Researcher: The target is Bgt-51569 from Blumeria graminis: MRFLVTASTAALGYLFLLVPSVLGGITYWCGPGEEFSSDLADFYARQAGSGQVLNGDPKSPDYEVYRAHRFYGTNNSREPRIYLVQVVSVEPRIRMWRSEKRGWRACTML

The starting binder is a nanobody: QVQLVETGGGLVQAGGSLRLSCAASGNISSFSGIGWYRQAPGKQRELVAAIFSSGSTHYADSVQGRFTISRDNAKNAVYLQMNSLTPEDTAVYFCNAAPRSLSADSSDLAYWGQGTQVTVSS

Backbone model:
């Protein structure tokens, strides 16, 4: 019995990665309907404090996280999404993350 | 140090309007953005509206179409026009100003006003 593998899932994934930046300047894309302008991300980054950096926050060996700020999704019905803005030691200085059941998913800069 | 002073809060009936003002001691054109947050009892503080140095604006979904943020550089003030108010808009409203710097030195933290109470009766 041969195992059939379809490519339809992979094609959908590639289409998902082709969403263009549409609204002047960089957009933080955290998923469909979860897009944040660079102006808003920058505003949140300036609310960030060193005391808001938590042990469970996402990190990378490539940079230090100086400050963090959390904001919440307003249109989630049951499980409000948590977004995390980090100010880091290397360009691009602003990184954005979306909460998952366990851990964080990086938002894409477009 | 920048000081922000909110005025214009008060008691208003549902369906009514209020205009909040935020006066700054420093030049508001020197900030990357100025916004209004609100906090209701037992709830987290949330961003309601912001106006950025680019001239673009942001509104929370819950206030889109009802609230308007504006800036008057000559008066060194930011305003929040609140229309079609509902009891769910009852909160303390805080003005907030974001500095330009993203340095590791946190001496350029955001500035906050003392807050002004808005109460919407049914």
């Amino acid at each position: 019995m041969r195992f059939l593998v379809t490519a339809s899932t992979a094609a959908l994934g590639y289409l998902f990665l082709l969403v263009p930046s549409v609204l002047g300047g960089i957009t933080y894309w955290c998923g469909p309907g979860e897009e944040f302008s660079s102006d808003l991300a920058d505003f949140y980054a300036r609310q960030a404090g060193s005391g808001q950096v938590l042990n469970g926050d996402p990190k990378s060996p490539d940079y230090e996280v100086y400050r963090a700020h959390r904001f919440y999704g307003t249109n989630n019905s049951r499980e409000p999404r948590i977004y995390l803005v980090q100010v880091v030691s290397v360009e691009p200085r602003i990184r954005m993350w979306r909460s998952e059941k366990r851990g964080w998913r990086a938002c894409t800069m477009l | 140090q920048v000081q922000l002073v909110e005025t214009g809060g008060g008691l208003v009936q549902a369906g009514g309007s209020l205009r909040l003002s935020c006066a700054a001691s420093g030049n508001i054109s020197s900030f990357s953005g100025i916004g209004w947050y609100r906090q209701a009892p037992g709830k987290q503080r949330e961003l309601v509206a912001a106006i950025f140095s680019s001239g673009s604006t942001h509104y929370a979904d819950s206030v889109q179409g009802r609230f308007t943020i504006s800036r008057d550089n000559a008066k060194n003030a930011v305003y929040l026009q609140m229309n079609s108010l509902t009891p769910e808009d009852t909160a303390v409203y805080f003005c907030n100003a974001a500095p330009r710097s993203l340095s590791a030195d946190s001496s350029d933290l955001a500035y906050w006003g003392q807050g002004t109470q808005v109460t919407v009766s049914s």

Where do they meet?

Modeller: The site centres on a helical stretch of the target bearing Asp39, Leu40, Phe43, Arg46 and Gln47. The nanobody's CDR2 loop covers the Asp39 end, its framework lies against Phe43, and CDR3 runs past Arg46 to target strand residues including Tyr66 and Arg67. Numbering is sequential along each chain, with no antibody scheme. All structures and outcomes here are computed predictions, not measurements.

Researcher: How does p.Gly33Ser in CDR1 change predicted affinity?

Modeller: It probably lowers it sharply. Binder Gly33 only grazes target Phe43. Serine presses on that ring, while binder Ala98 loses it and binder Gln44 loses target Tyr72, suggesting that even a small side chain disturbs the fit. The starting design remains the current lead.

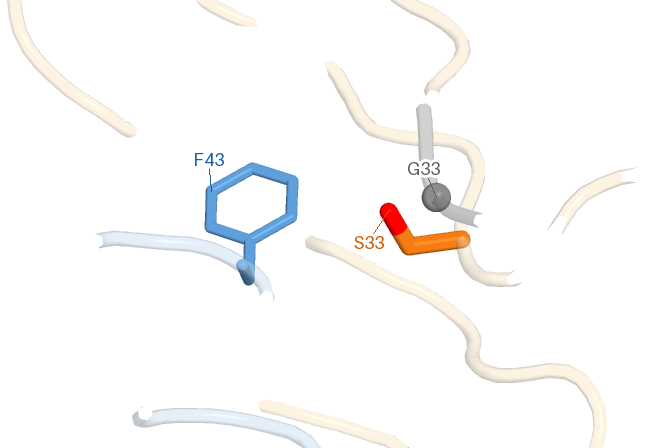
The p.Gly33Ser change beside target Phe43, with the old residue gray, the new orange and the target's residues blue. Only one of the repeated predictions is pictured each time, with dashes for its possible hydrogen bonds; the text goes by what most predictions agree on, which may be fewer bonds.

Researcher: Are p.Pro99Ser and p.Ala110Ser in CDR3 bad news for predicted binding?

Modeller: No, good news: predicted binding rises, and this mutant becomes the current lead. Binder position 99 keeps its backbone hydrogen bond to target Arg46, while 110 trades packing on target Gln47 for a hydrogen bond to Arg46's backbone. That bond may help, though the two changes are not separated.

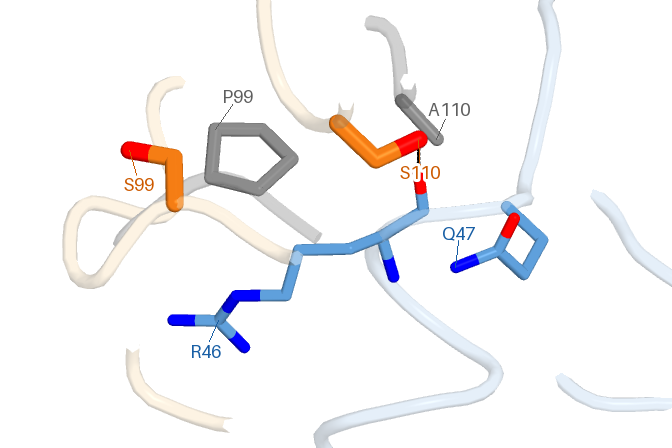
The p.Pro99Ser and p.Ala110Ser changes with target Arg46 and Gln47.

Researcher: With p.Phe52Leu and p.Ser56Pro in CDR2, would you expect a stronger or weaker binder?

Modeller: Much weaker, by prediction. Binder Phe52 spans target Asp39, Leu40 and Phe43, whereas the smaller leucine misses Leu40. Proline also gives up binder Ser56's hydrogen bond to Asp39. Either change could be responsible.

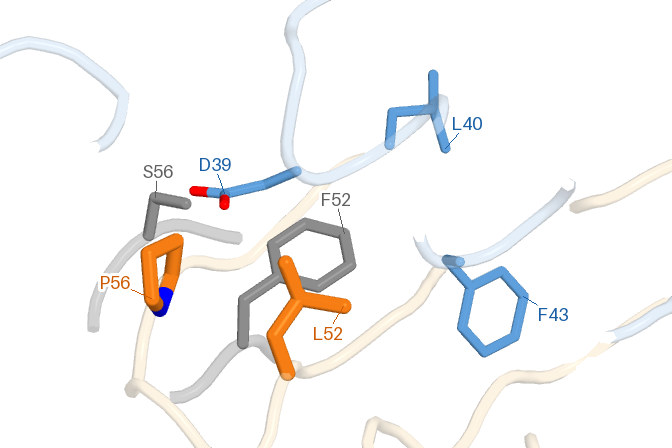
The p.Phe52Leu and p.Ser56Pro changes with target Asp39, Leu40 and Phe43.

Researcher: How does the mutant with p.Gly33Ala and p.Gly35Leu fare against the current lead?

Modeller: It is predicted to fare far worse. Both CDR1 glycines skim target Phe43, so added bulk may crowd that ring, but the mutant cannot be placed reliably enough to tell.

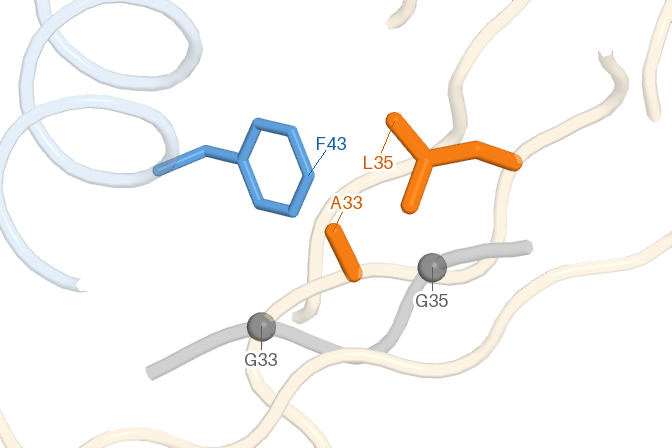
The p.Gly33Ala and p.Gly35Leu changes with target Phe43.

Researcher: What does p.Gly35Asp alone do to modelled affinity?

Modeller: It probably lowers it. The aspartate forms a salt bridge with target Arg46, but the nanobody shifts, and its Tyr37, Leu47 and Phe52 lose target Phe43, Tyr44 and Leu40, respectively. The charge pair apparently fails to repay the disrupted packing.

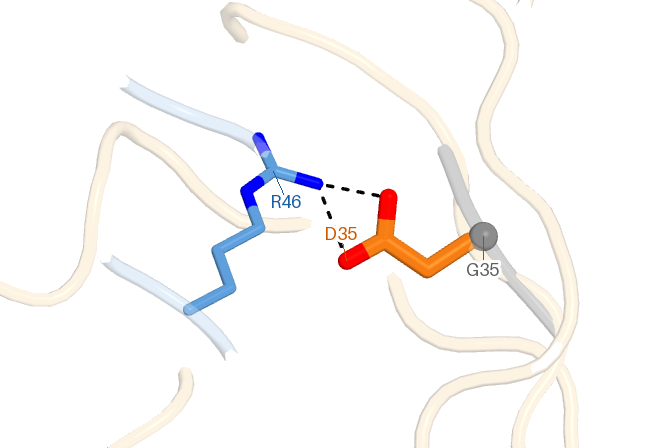
The p.Gly35Asp change with target Arg46, the old binder laid onto the new pose.

Researcher: Do p.Phe52Tyr and p.Leu109Tyr spell trouble?

Modeller: Yes, predicted binding suffers badly. Binder Tyr52 keeps phenylalanine's three partners. In CDR3, Leu109 rests against target Arg46 and Arg67, but tyrosine there finds no stable contact, and neighbouring Ser110 loses its bond to Arg46. The visible damage is around 109, though that does not clear Tyr52.

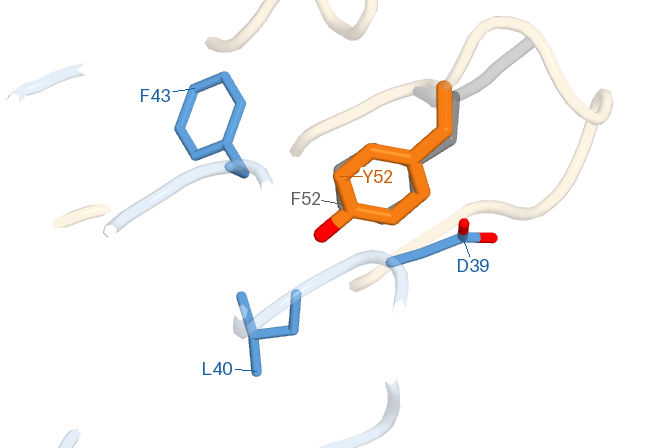
The p.Phe52Tyr change with target Asp39, Leu40 and Phe43.

Researcher: Would p.Phe52Asn give a stronger or weaker predicted binder?

Modeller: A much weaker one is predicted, with no dependable placement on the target. Small, polar asparagine presumably cannot replace an aromatic ring lying across target Leu40 and Phe43.

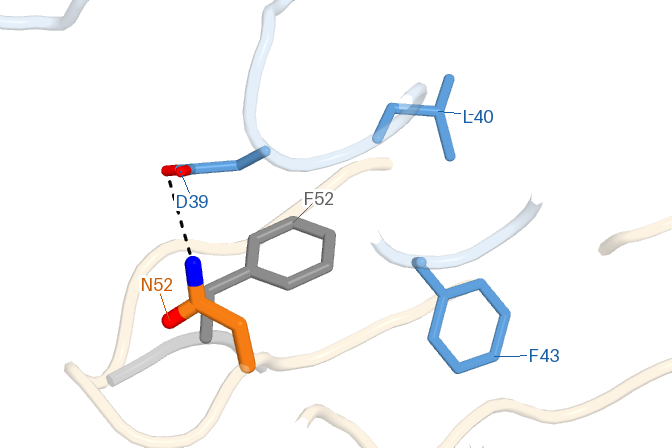
The p.Phe52Asn change with target Asp39, Leu40 and Phe43.

Researcher: How does p.Phe52Tyr fare when paired with p.Asn96His?

Modeller: Far worse than the current lead, in the prediction. The pair adds a hydroxyl to the binder's ring and replaces CDR3 Asn96, which hydrogen-bonds to target Gln47. The resulting complex is too uncertain for contacts to explain the loss.

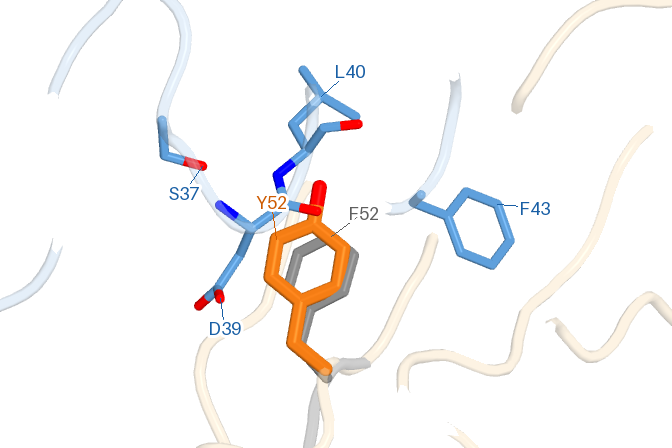
The p.Phe52Tyr change with target Ser37, Asp39, Leu40 and Phe43, the mutant laid onto the earlier pose.

Researcher: How do p.His58Gln and p.Asn96Met change expected affinity?

Modeller: They probably lower it. In CDR2, glutamine lies against target Leu40 as histidine does. Binder Met96 contacts target Phe43 and Gln47 but lacks asparagine's hydrogen bond to Gln47. That may matter, although binder Tyr37 gains a bond to Gln47, so the contacts give no clean explanation.

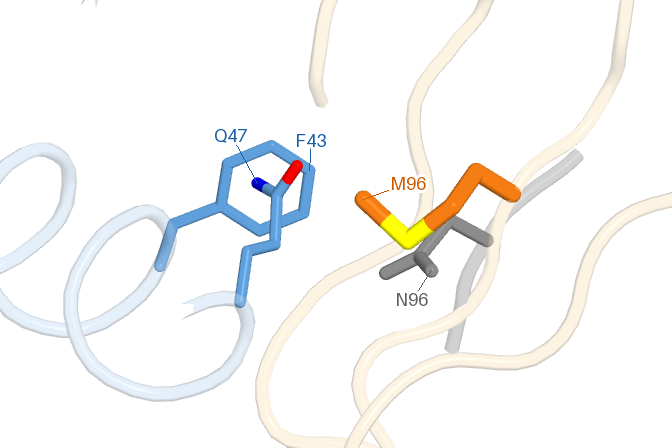
The p.Asn96Met change with target Phe43 and Gln47.

Researcher: Are p.Ser32Met and p.Ser106Asp bad news?

Modeller: No, predicted binding rises, and both join the current lead. The two serines make only glancing contact. In CDR1, Met32 now lies across target Asp42, Phe43 and Arg46. In CDR3, Asp106 meets target Gly49 and hydrogen-bonds to target Ser50's side chain and backbone. The gain could come from the added packing, the polar bonds or both.

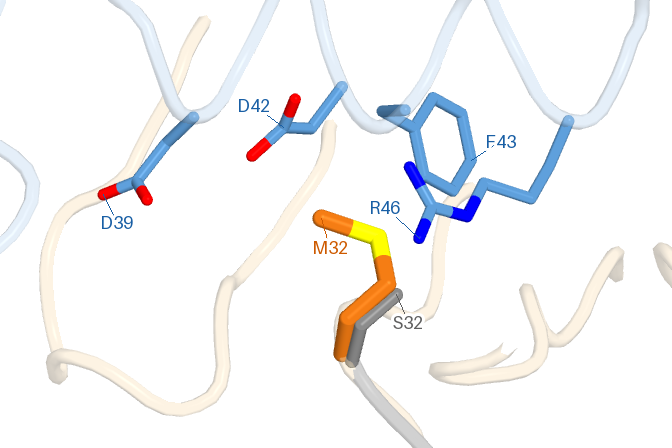
The p.Ser32Met change with target Asp39, Asp42, Phe43 and Arg46.

Researcher: With p.Leu109Gln, would you expect a stronger or weaker binder?

Modeller: Stronger, by prediction, so it becomes the current lead. Glutamine preserves leucine's packing against target Arg46 and Arg67 and adds a hydrogen bond to Arg67. An amide seems to suit these polar neighbours, even though binder Leu102 loses contact with target Ala45 and Arg93.

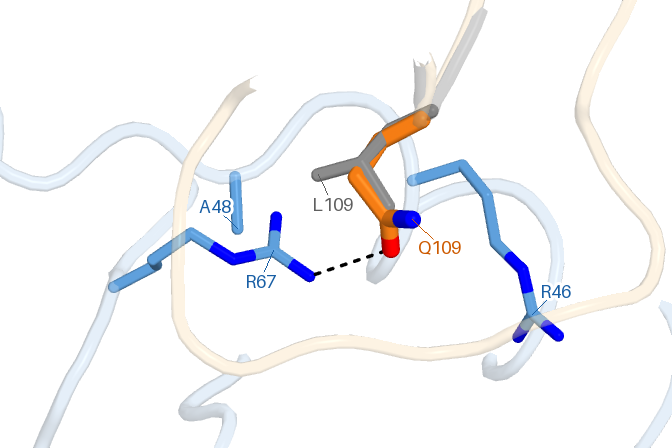
The p.Leu109Gln change with target Arg46, Ala48 and Arg67.

Researcher: Briefly, how do p.Ser101Glu and p.Ser103Gln in CDR3 fare?

Modeller: They are predicted to fare about as well as the current lead, which stays. Binder position 101 still only brushes target Arg46, and 103 holds target Arg67 through its backbone, so these side chains probably matter little.

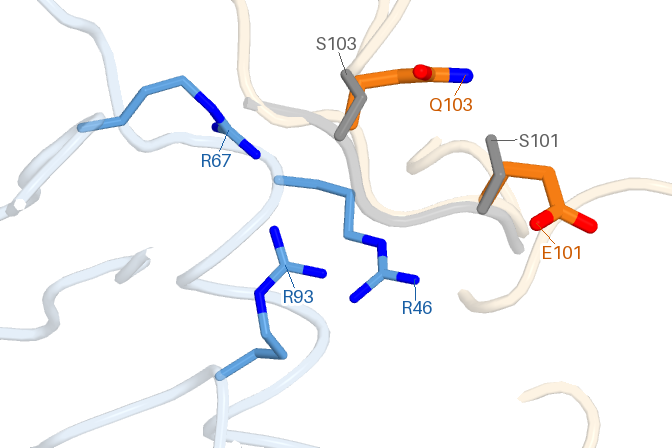
The p.Ser101Glu and p.Ser103Gln changes with target Arg46, Arg67 and Arg93.

Researcher: What do p.Phe52Leu and p.Leu102Arg do to computed affinity?

Modeller: They probably lower it greatly. Binder Leu102 nestles against target Arg46, Val87 and Ile94. Arginine forfeits that packing and brings a positive charge close to Arg46. Binder Leu52 again misses target Leu40, so both changes may contribute.

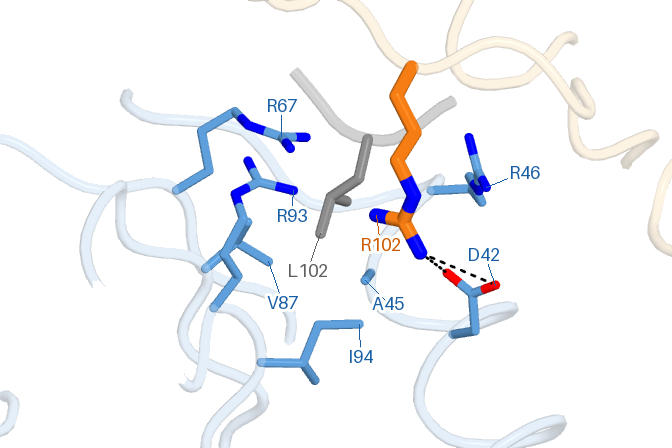
The p.Leu102Arg change amid target residues including Arg46, Val87 and Ile94.

Researcher: Is pairing p.Ser99Thr with p.Ser103Thr bad for predicted binding?

Modeller: No, the prediction is neutral, and the current lead stands. The binder's backbone at these positions still bonds to target Arg46 and Arg67, respectively, which probably explains why the extra methyl groups are tolerated.

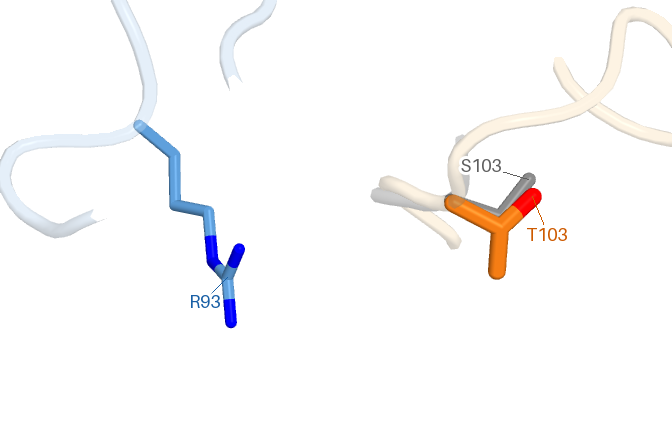
The p.Ser103Thr change with target Arg93.

Researcher: Would p.Gly35Pro with p.Phe52Trp make the modelled binder stronger or weaker?

Modeller: Much weaker, the prediction says. Both binder positions face target Phe43, where rigid proline or bulky tryptophan might spoil the fit. No trustworthy arrangement emerges to check that idea.

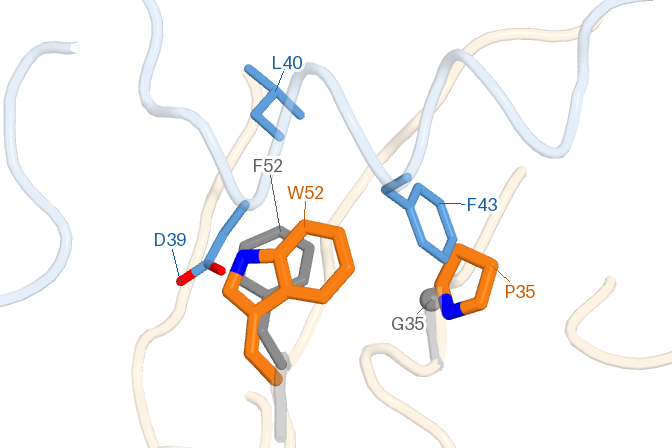
The p.Gly35Pro and p.Phe52Trp changes with target Asp39, Leu40 and Phe43, the mutant laid onto the earlier pose.

Researcher: How does p.Ser110Lys change predicted affinity?

Modeller: It probably lowers it steeply. Binder Ser110 sits against target Arg46 and bonds to its backbone. Lysine makes no lasting contact, and CDR3 also loses packing on target Tyr66 and Gly49. A long, positive side chain seems ill suited beside that arginine.

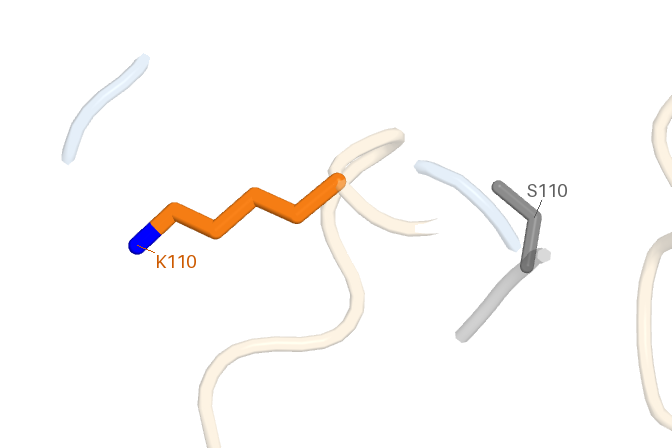
The p.Ser110Lys change, with the old binder laid onto the new pose.

Researcher: Is p.Ser99Ala bad news?

Modeller: No, expected binding is about the same, so the current lead is kept. The backbone bond to target Arg46 survives without the binder's hydroxyl, which appears dispensable.

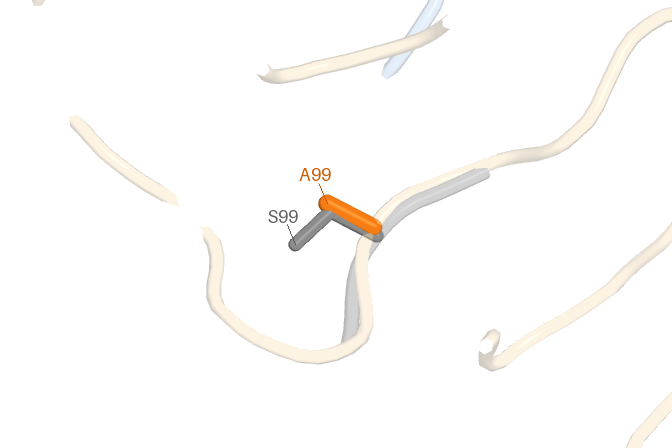
The p.Ser99Ala change, with no target residue near enough to draw.

Researcher: With p.Gly33Asn and p.Ser99Arg, do you expect a stronger or weaker binder?

Modeller: A far weaker one is predicted. Binder Asn33 leans on target Phe43, while binder Met32 loses target Asp42 and Phe43. Binder Arg99 also loses the backbone bond to target Arg46. Crowding at 33 would echo the serine mutant, but the arginine may share the blame.

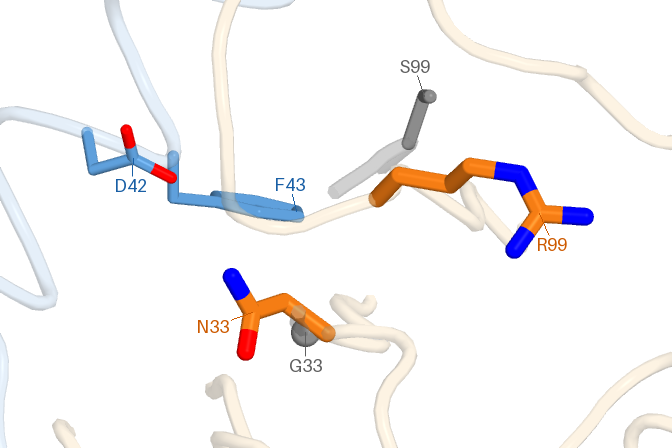
The p.Gly33Asn and p.Ser99Arg changes with target Asp42 and Phe43, the old binder laid onto the new pose.

Researcher: How does p.Ser56Leu with p.Ser101Glu fare against the current lead?

Modeller: About equally, by prediction, and neither is carried forward. Leucine drops binder Ser56's hydrogen bond to target Asp39, while binder position 101 stays peripheral. That bond appears expendable, perhaps because binder Ser54 also holds Asp39.

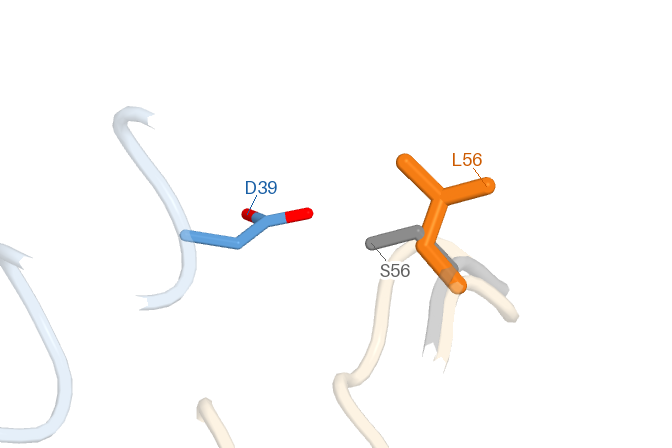
The p.Ser56Leu change with target Asp39.

Researcher: Which design comes out best overall?

Modeller: The one carrying p.Ser32Met, p.Pro99Ser, p.Ser106Asp, p.Leu109Gln and p.Ala110Ser. It is predicted to bind far better than the start, with a confidently modelled interface. Its sequence is: QVQLVETGGGLVQAGGSLRLSCAASGNISSFMGIGWYRQAPGKQRELVAAIFSSGSTHYADSVQGRFTISRDNAKNAVYLQMNSLTPEDTAVYFCNAASRSLSADDSDQSYWGQGTQVTVSS

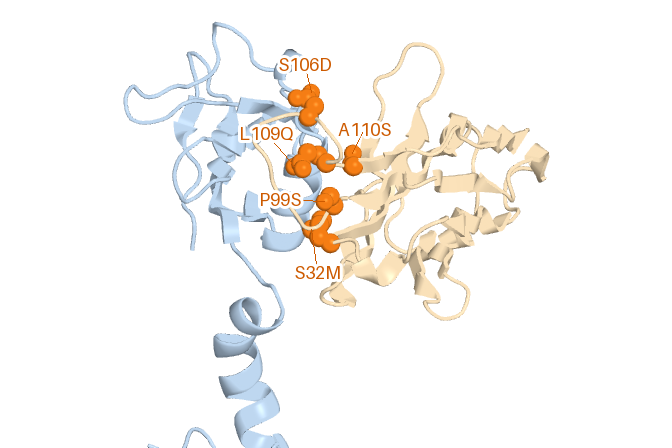
The whole final complex, with the target pale blue, the binder pale orange and side chains that differ from the start as orange spheres.

Researcher: What does this target want from a binder?

Modeller: The predictions favor close nonpolar packing around target Phe43 and Leu40. On the binder, that means phenylalanine at 52, supported by framework Tyr37 and Leu47, with glycines at 33 and 35 apparently leaving room for the target's ring. They also favor keeping binder His58 and Asn96, although neither is assessed alone.

Around target Arg46 and Arg67, they favor uncharged hydrogen-bonding side chains on the binder: a small serine at 110 and glutamine at 109. Binder Leu102 covers the hydrophobic patch at target Val87 and Ile94, and binder Met32 and Asp106 help as a pair, adding packing on the helix and bonds to target Ser50. Binder positions 56, 99, 101 and 103 tolerate some variety, with 99 and 103 engaging through their backbones.

The predictions argue against side chains at binder 33 or 35, replacing Phe52, and lysine at 110. Arginine at 99 or 102 and tyrosine at 109 are also suspect, though each appears only alongside another change. A new contact, even a salt bridge, seems a poor trade when it unsettles the packing on the target's helix.